How does a binder grip a surface with so few large side chains to hold? The site on this bacterial ferredoxin was made up largely of glycine, alanine, proline and a few branched hydrocarbon residues, with polar groups scattered among them. Any partner had to cover those greasy patches while accommodating the polar atoms in between.

The target sequence was: MDTEKIKIGKLMIDRNLCIGAASCIAVAPSTFELDPDNKAVLRRKAMPPTSDATARADLEDQGVDDEMLLLAAKSCPTQAIIVYDEEGKQIYP

The starting design, a 68-residue helical minibinder, was: SIEELLRRFRELTRDWLRDHLGLSDDEARRIAETAARIERRQYERYGESGRRNIERKIARYEELKRQQ

Here is the predicted structure of the unmutated complex.
């Protein structure tokens, strides 16, 4: 456990599943926002927010820990936030 | 009314967080309150379309409760 914590490499949002429940934004407001279509999008450094797969290094706030990002994803009632590890393997849902 | 919708949305969000994520009551309340404030801002910015979005979210949470 102490030596093998999850390490998130990228996130994406499935716009077909997202209903804009805002819980992910409430959990991690420096990472997620709602777009004009009421869909969660990922805030990016120096780039427009997107639902597309976004590497952790490209996120606006790179200091949000992995546990918090995973909690934000788990808070979504439709499981629209997809989490990948550093090797590109889907680890949530 | 919009106040009634926001109250219902907040309650449903809190219940989802507590019941399905095991968050403490205080954590679930804080996050749900923040989510409701976000939805209020959407309503203030987009009016009728913001209201309809809140209604859709309420309907989804109510459907999820029926499936429990």

Every structure and outcome here came from computation, so talk of binding reflects how good an interface was predicted to be, with no experiment behind it.

At the outset, the binder's first helix lay against target K74, S75 and P77. Its second ran from target V27 past A22 to L34 and P36, and its third covered the loops around I19 and P77. Each candidate was made from the best design so far, the parent sequence, and compared with it.

We began with K57I, in the binder's third helix. The lysine lay against target G20 and A21 and hydrogen-bonded to the G20 backbone and to N38. The result was a large predicted gain. Isoleucine gave up those bonds but covered target I19 as well as G20 and A21, while binder Q42 found a hydrogen bond to target N38. A compact hydrocarbon probably suited this loop better than a flexible, charged chain. K57I entered the parent sequence.

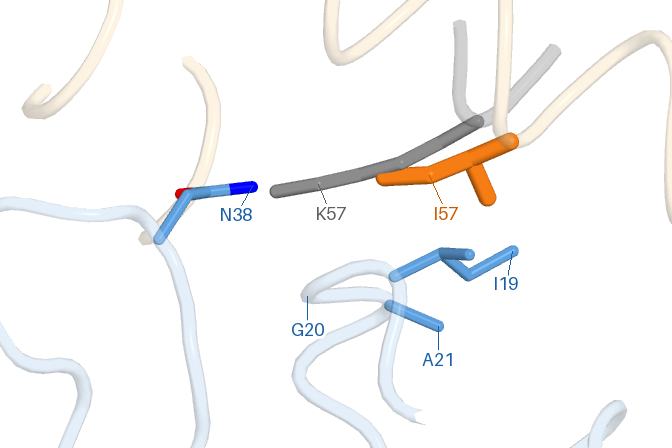
K57I beside target I19, G20, A21 and N38, with the old side chain in gray, the new one in orange and target residues in blue. The close-ups each come from a single predicted structure, whose polar contacts are dashed; the discussion ignores those that don't recur across predictions.

Next came E39N/Q42E, in the second helix. Binder E39 only grazed the target around G20 to A22, while Q42 touched target L34 and bonded to N38. The pair was predicted to be helpful, and both were kept. The new asparagine hydrogen-bonded to the backbone of target G20 and A21, and E42 stayed on L34 without the bond to N38. A short amide plausibly matched that backbone better than a carboxylate, though neither mutation was tested alone.

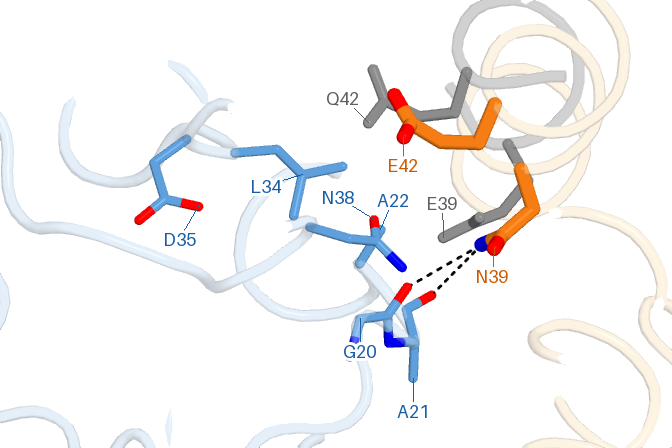
E39N/Q42E with target G20, A21, A22, L34 and N38.

A35L enlarged a second-helix alanine that made only faint contact with target A21, A22, S23 and A26. A large predicted loss followed. The binder could no longer be placed with confidence, so there were no new contacts to read. Perhaps leucine did not fit where the helix passed so close to the target.

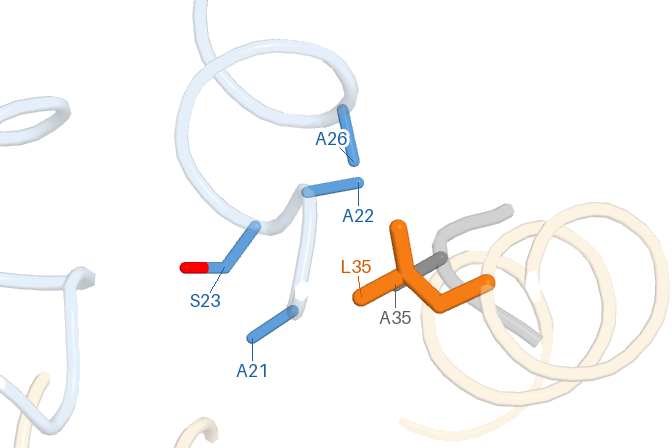
A35L with target A21, A22, S23 and A26.

One turn along, I38R replaced a binder isoleucine resting on target A22, I25 and L34. This was predicted to be harmful. Arginine still reached A22 and I25, but both it and binder E42 lost touch with L34. A charged group was probably a poor match for this nonpolar patch.

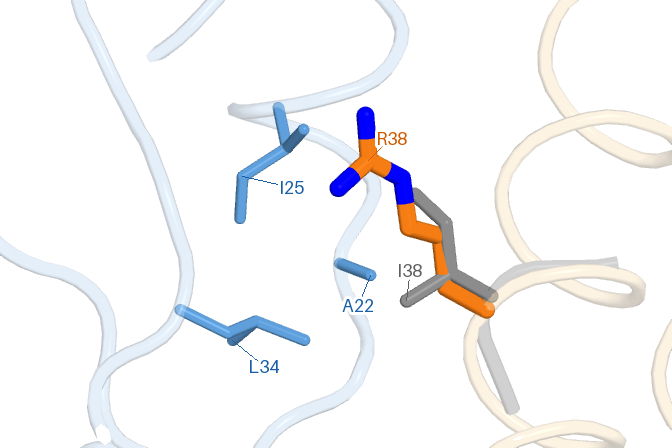
I38R with target A22, I25 and L34.

I38A trimmed the same isoleucine, with the same neighbours, to a methyl group. It too gave a predicted loss. Alanine merely brushed target A22 and L34, and binder E42 again left L34. Together, the two substitutions suggested that the patch needed both bulk and hydrophobic character.

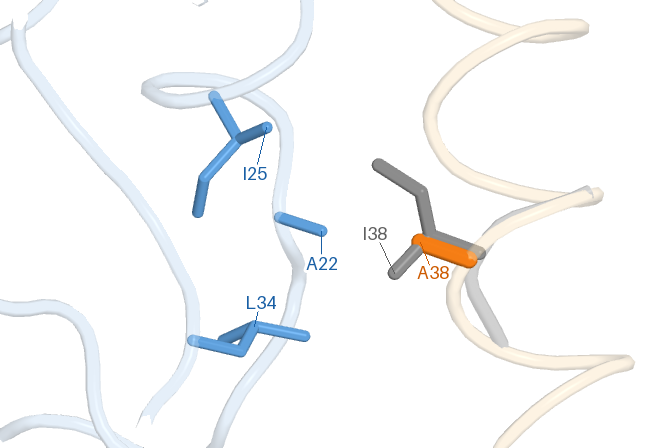
I38A with target A22, I25 and L34.

A35F/I57F introduced aromatic rings at the binder's lightly touching alanine and at the isoleucine on target I19 and A21. The predicted loss was large, and no reliable arrangement of the complex emerged. Either ring might have crowded the interface, and the pair could not tell us which.

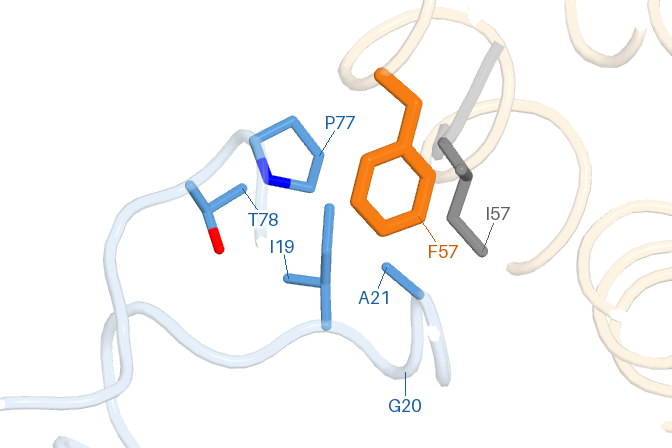
I57F, from A35F/I57F, with target I19, G20, A21, P77 and T78.

In the third helix, Y61W exchanged a tyrosine lying on target P77 for a bigger ring. It was predicted to be very harmful. Tryptophan still lay on P77, while binder W16 lost its hydrogen bond to the target S75 backbone. The larger ring may have disturbed its surroundings, but the contacts did not explain so steep a drop.

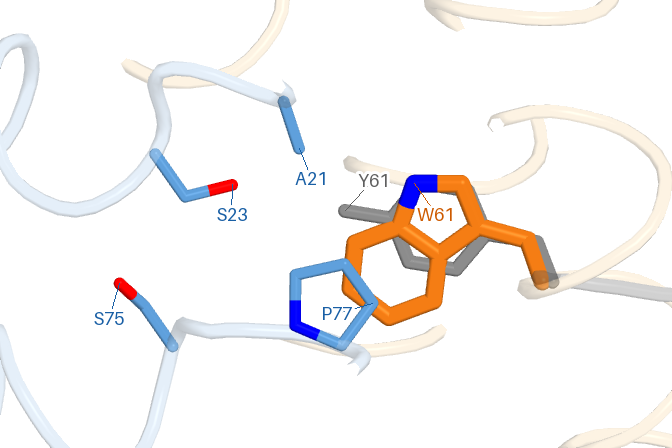
Y61W with target A21, S23, S75 and P77.

A35I returned to the binder alanine skimming target A21 to S23 and A26. Here the outcome was a large predicted loss. Isoleucine did make contact with S23 and A26, but binder I38 came off target L34 and binder N39 lost its bond to the G20 backbone. The local contact seemed to come at its neighbours' expense.

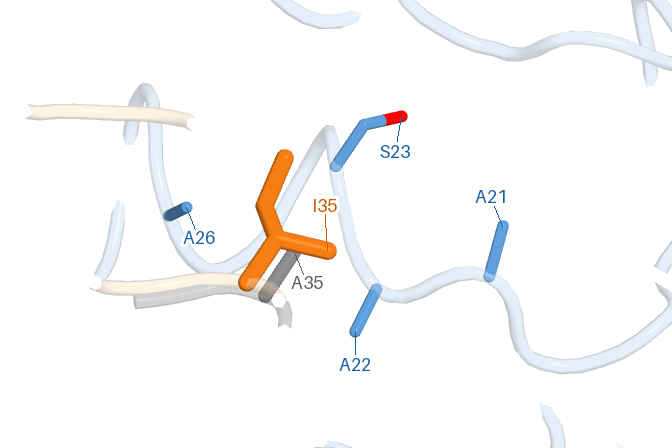
A35I with target A21, A22, S23 and A26.

A35V put a smaller branched residue at that same loosely touching position. Even this was predicted to be strongly harmful. Valine touched target S23, and the same neighbouring interactions disappeared. Branched hydrocarbon apparently sat badly here, perhaps by wedging the second helix away from the target.

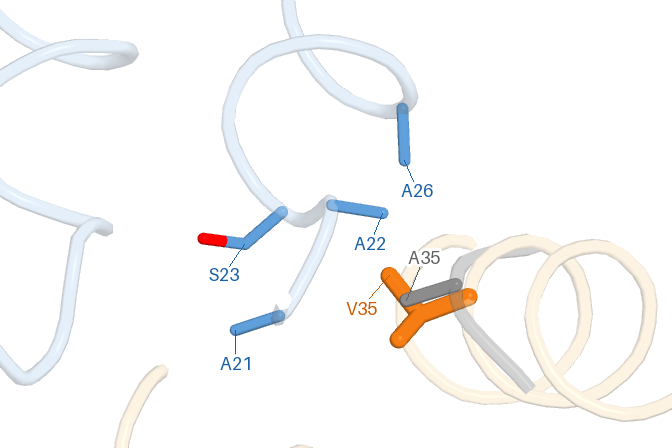
A35V with target A21, A22, S23 and A26.

I57A/Y61M altered two third-helix contacts, the isoleucine on target I19 and A21 and the tyrosine on P77. Together they produced a large predicted loss, with no trustworthy placement of the binder. Reducing both side chains may have left the helix too little grip, though their shares could not be separated.

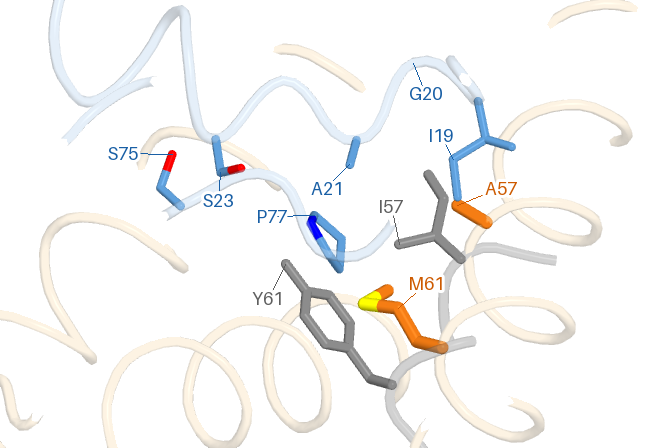
I57A/Y61M with target I19, G20, A21, S23, S75 and P77.

N53I replaced a third-helix asparagine that hydrogen-bonded to the backbone of target I19. The mutation was predicted to be harmless, but offered no advantage. Isoleucine leaned on target N38 instead, and that contact may have offset the missing bond. The parent sequence stayed as it was.

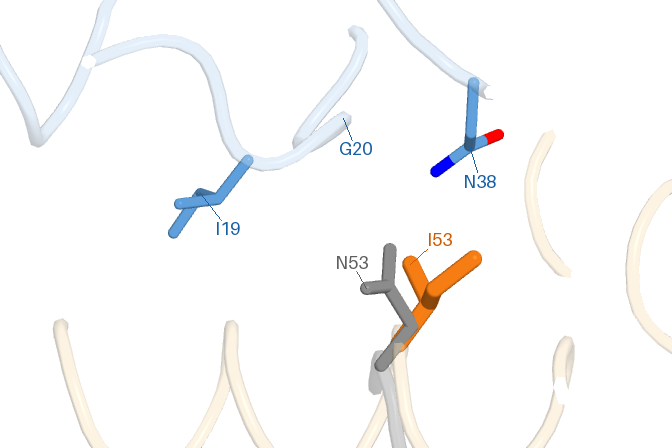
N53I with target I19, G20 and N38.

A35Q/Y46F paired the binder alanine near target A22 with a second-helix tyrosine that just grazed target P36. The prediction was essentially unchanged, and neither was kept. Glutamine bonded to the target A21 backbone and touched A22 and S23, while phenylalanine made no lasting contact. Binder I38 lost target L34, and binder N39 and W16 lost their bonds to G20 and S75. Size alone therefore seemed not to govern position 35: a flexible polar chain may have repaid the disturbance with a bond of its own, although Y46F clouded that reading.

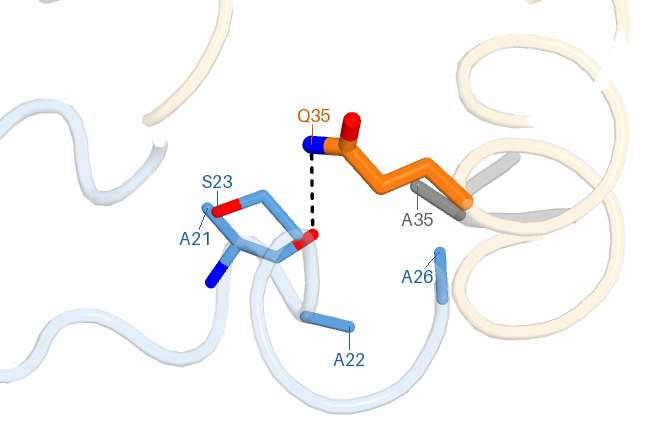
A35Q, from A35Q/Y46F, with target A21, A22, S23 and A26.

In the first helix, W16Q removed the tryptophan that hydrogen-bonded to the target S75 backbone. This brought a predicted gain and joined the parent sequence. Glutamine had no persistent contact with the target, so the contacts did not explain the improvement. They did suggest that the tryptophan's bond had been dispensable.

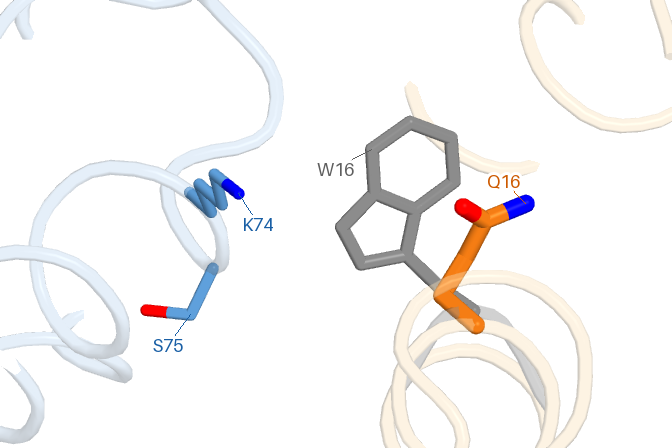
W16Q with target K74 and S75.

I57N put an amide in place of the binder isoleucine covering target I19 and A21. It was predicted to be very harmful. Asparagine kept I19 but bonded to the target N38 backbone, and the binder shifted. Its F9 moved onto target I19 to A21, while its L21, L23 and I31 left target S75, L71 and A26, respectively. The polar side chain seemed to favor a different seating, which sacrificed packing elsewhere.

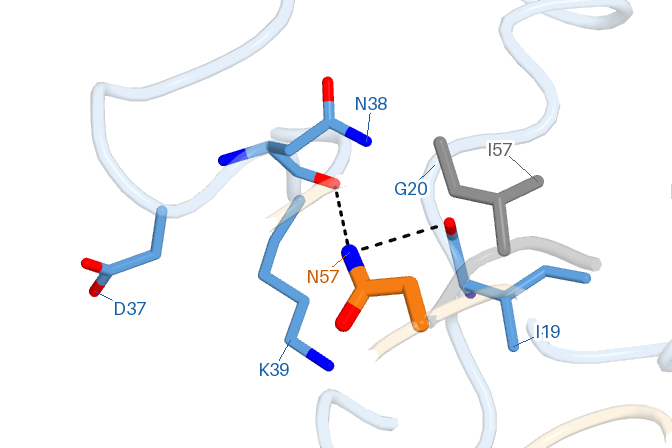
I57N with target I19, G20, D37, N38 and K39, the old binder overlaid on the new pose.

D25E/I57N combined that replacement of the isoleucine on I19 and A21 with a mutation at a second-helix aspartate that had no regular target contact. Again the predicted loss was large. Binder E25 stayed uninvolved, while N57 bonded to target K39 and the backbone of D37 and N38. The binder shifted and shed the same packing, which the added hydrogen bonds apparently could not replace.

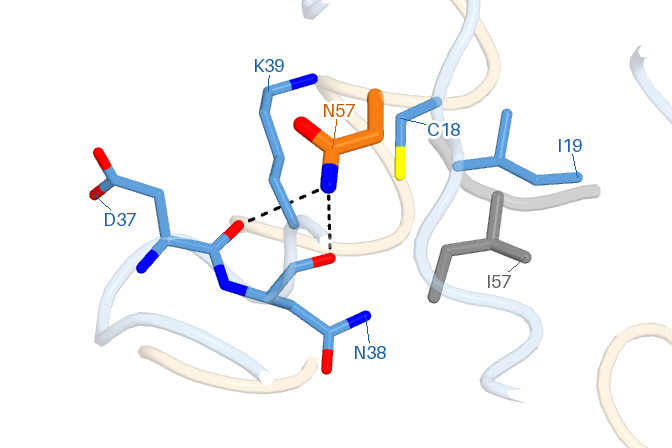
I57N, from D25E/I57N, with target I19, D37, N38 and K39, the old binder overlaid on the new pose.

L21V/I57N changed the same isoleucine along with a first-helix leucine lying on target K74 and S75. This gave a predicted loss, though a milder one. Valine retained only K74, and N57 again bonded to target D37, N38 and K39. Binder I31 left target A26 and binder N53 lost its bond to I19. The binder broadly held its position, which might account for the smaller penalty.

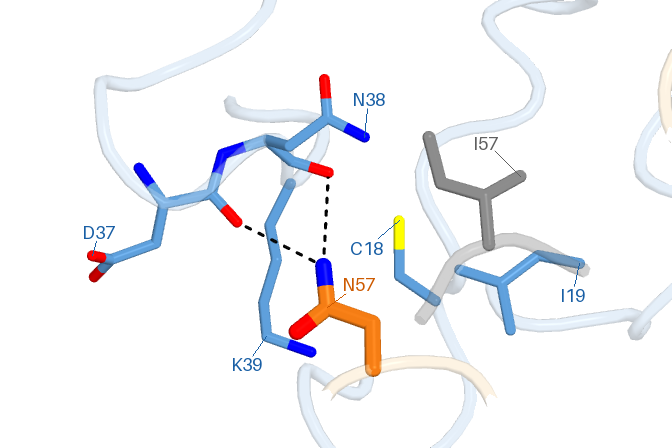
I57N, from L21V/I57N, with target I19, D37, N38 and K39, the old binder overlaid on the new pose.

I57M offered an unbranched nonpolar chain in place of the isoleucine on target I19 and A21. A large predicted loss resulted. Methionine covered I19, G20 and A21, yet binder N53 lost its bond to the I19 backbone. Being hydrophobic was evidently not enough, and isoleucine's stiffer, branched shape probably mattered.

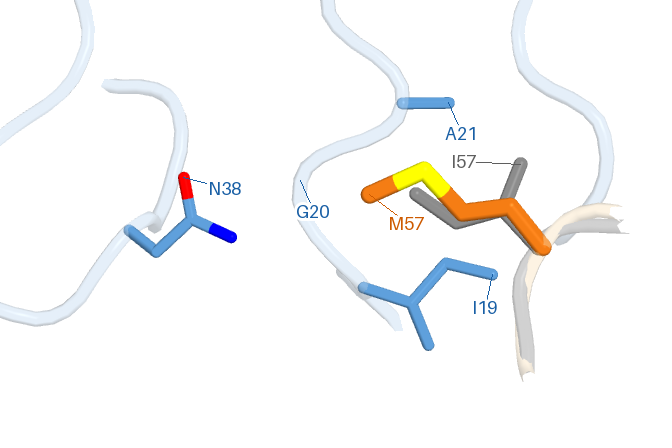
I57M with target I19, G20, A21 and N38.

I31V shortened a second-helix isoleucine resting on target A26 and V27. It was predicted to be harmless, with no benefit to carry forward. Valine kept both contacts, so the extra carbon seemed to contribute little.

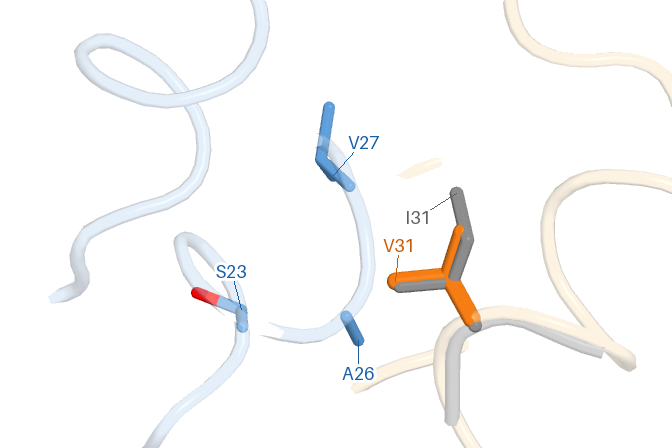
I31V with target S23, A26 and V27.

E3D/I57N joined a mutation at a first-helix glutamate, which had no stable target contact, to replacement of the isoleucine on I19 and A21. The combination was predicted to be highly harmful. Binder D3 remained out of contact, N57 bonded to target N38 and K39, and the binder slid as it had with I57N alone, losing its packing on S75, L71 and A26. That resemblance pointed to the asparagine as the cause.

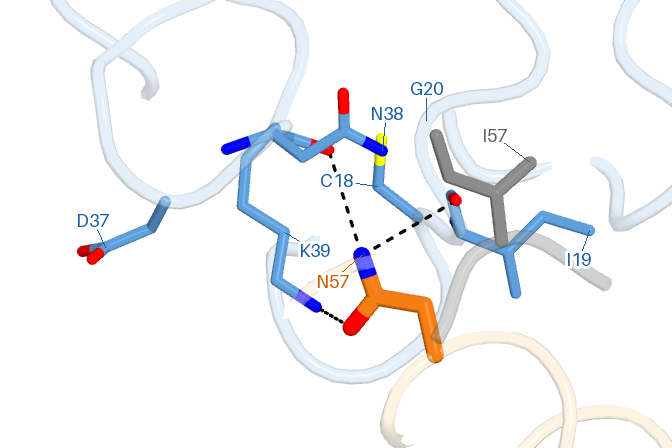
I57N, from E3D/I57N, with target I19, G20, D37, N38 and K39, the old binder overlaid on the new pose.

The best design overall was thus W16Q/E39N/Q42E/K57I, a large predicted gain over the start, with a confidently modelled interface.

Its sequence was: SIEELLRRFRELTRDQLRDHLGLSDDEARRIAETAARINRREYERYGESGRRNIERIIARYEELKRQQ

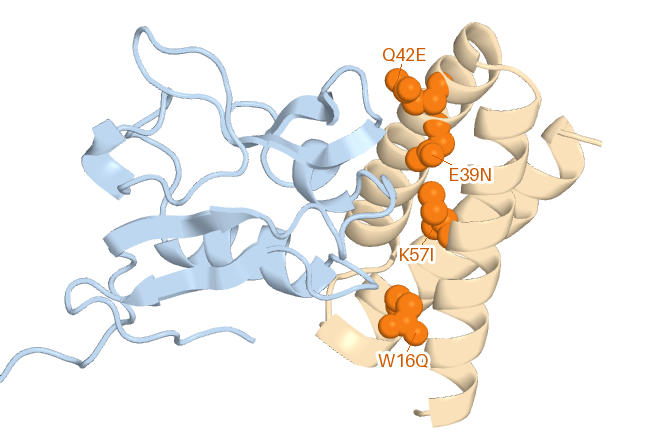
The final complex, with the target in pale blue, the binder in pale orange and side chains that differ from the start as orange spheres.

So what did this target want? The predictions favored branched hydrophobic residues at two binder positions: isoleucine at 57, over target I19 and A21, and isoleucine at 38, against A22 and I25. They favored the pairing of binder N39, bonded to the target G20 and A21 backbone, with E42 against L34, and they preferred tyrosine to tryptophan at 61, on target P77. Binder L17, L21 and L23 completed the modelled interface along target S75, K74 and L71, as did R60 and L64 around P77, though none was varied alone. Positions 31 and 53 allowed some latitude, and glutamine served better than tryptophan at 16.

The predictions argued against branched hydrocarbons in place of binder A35, against arginine or alanine at 38, and against lysine, asparagine or methionine at 57. Above all, they favored a close fit over the target's I19 to A22 loop that left the neighbouring contacts undisturbed.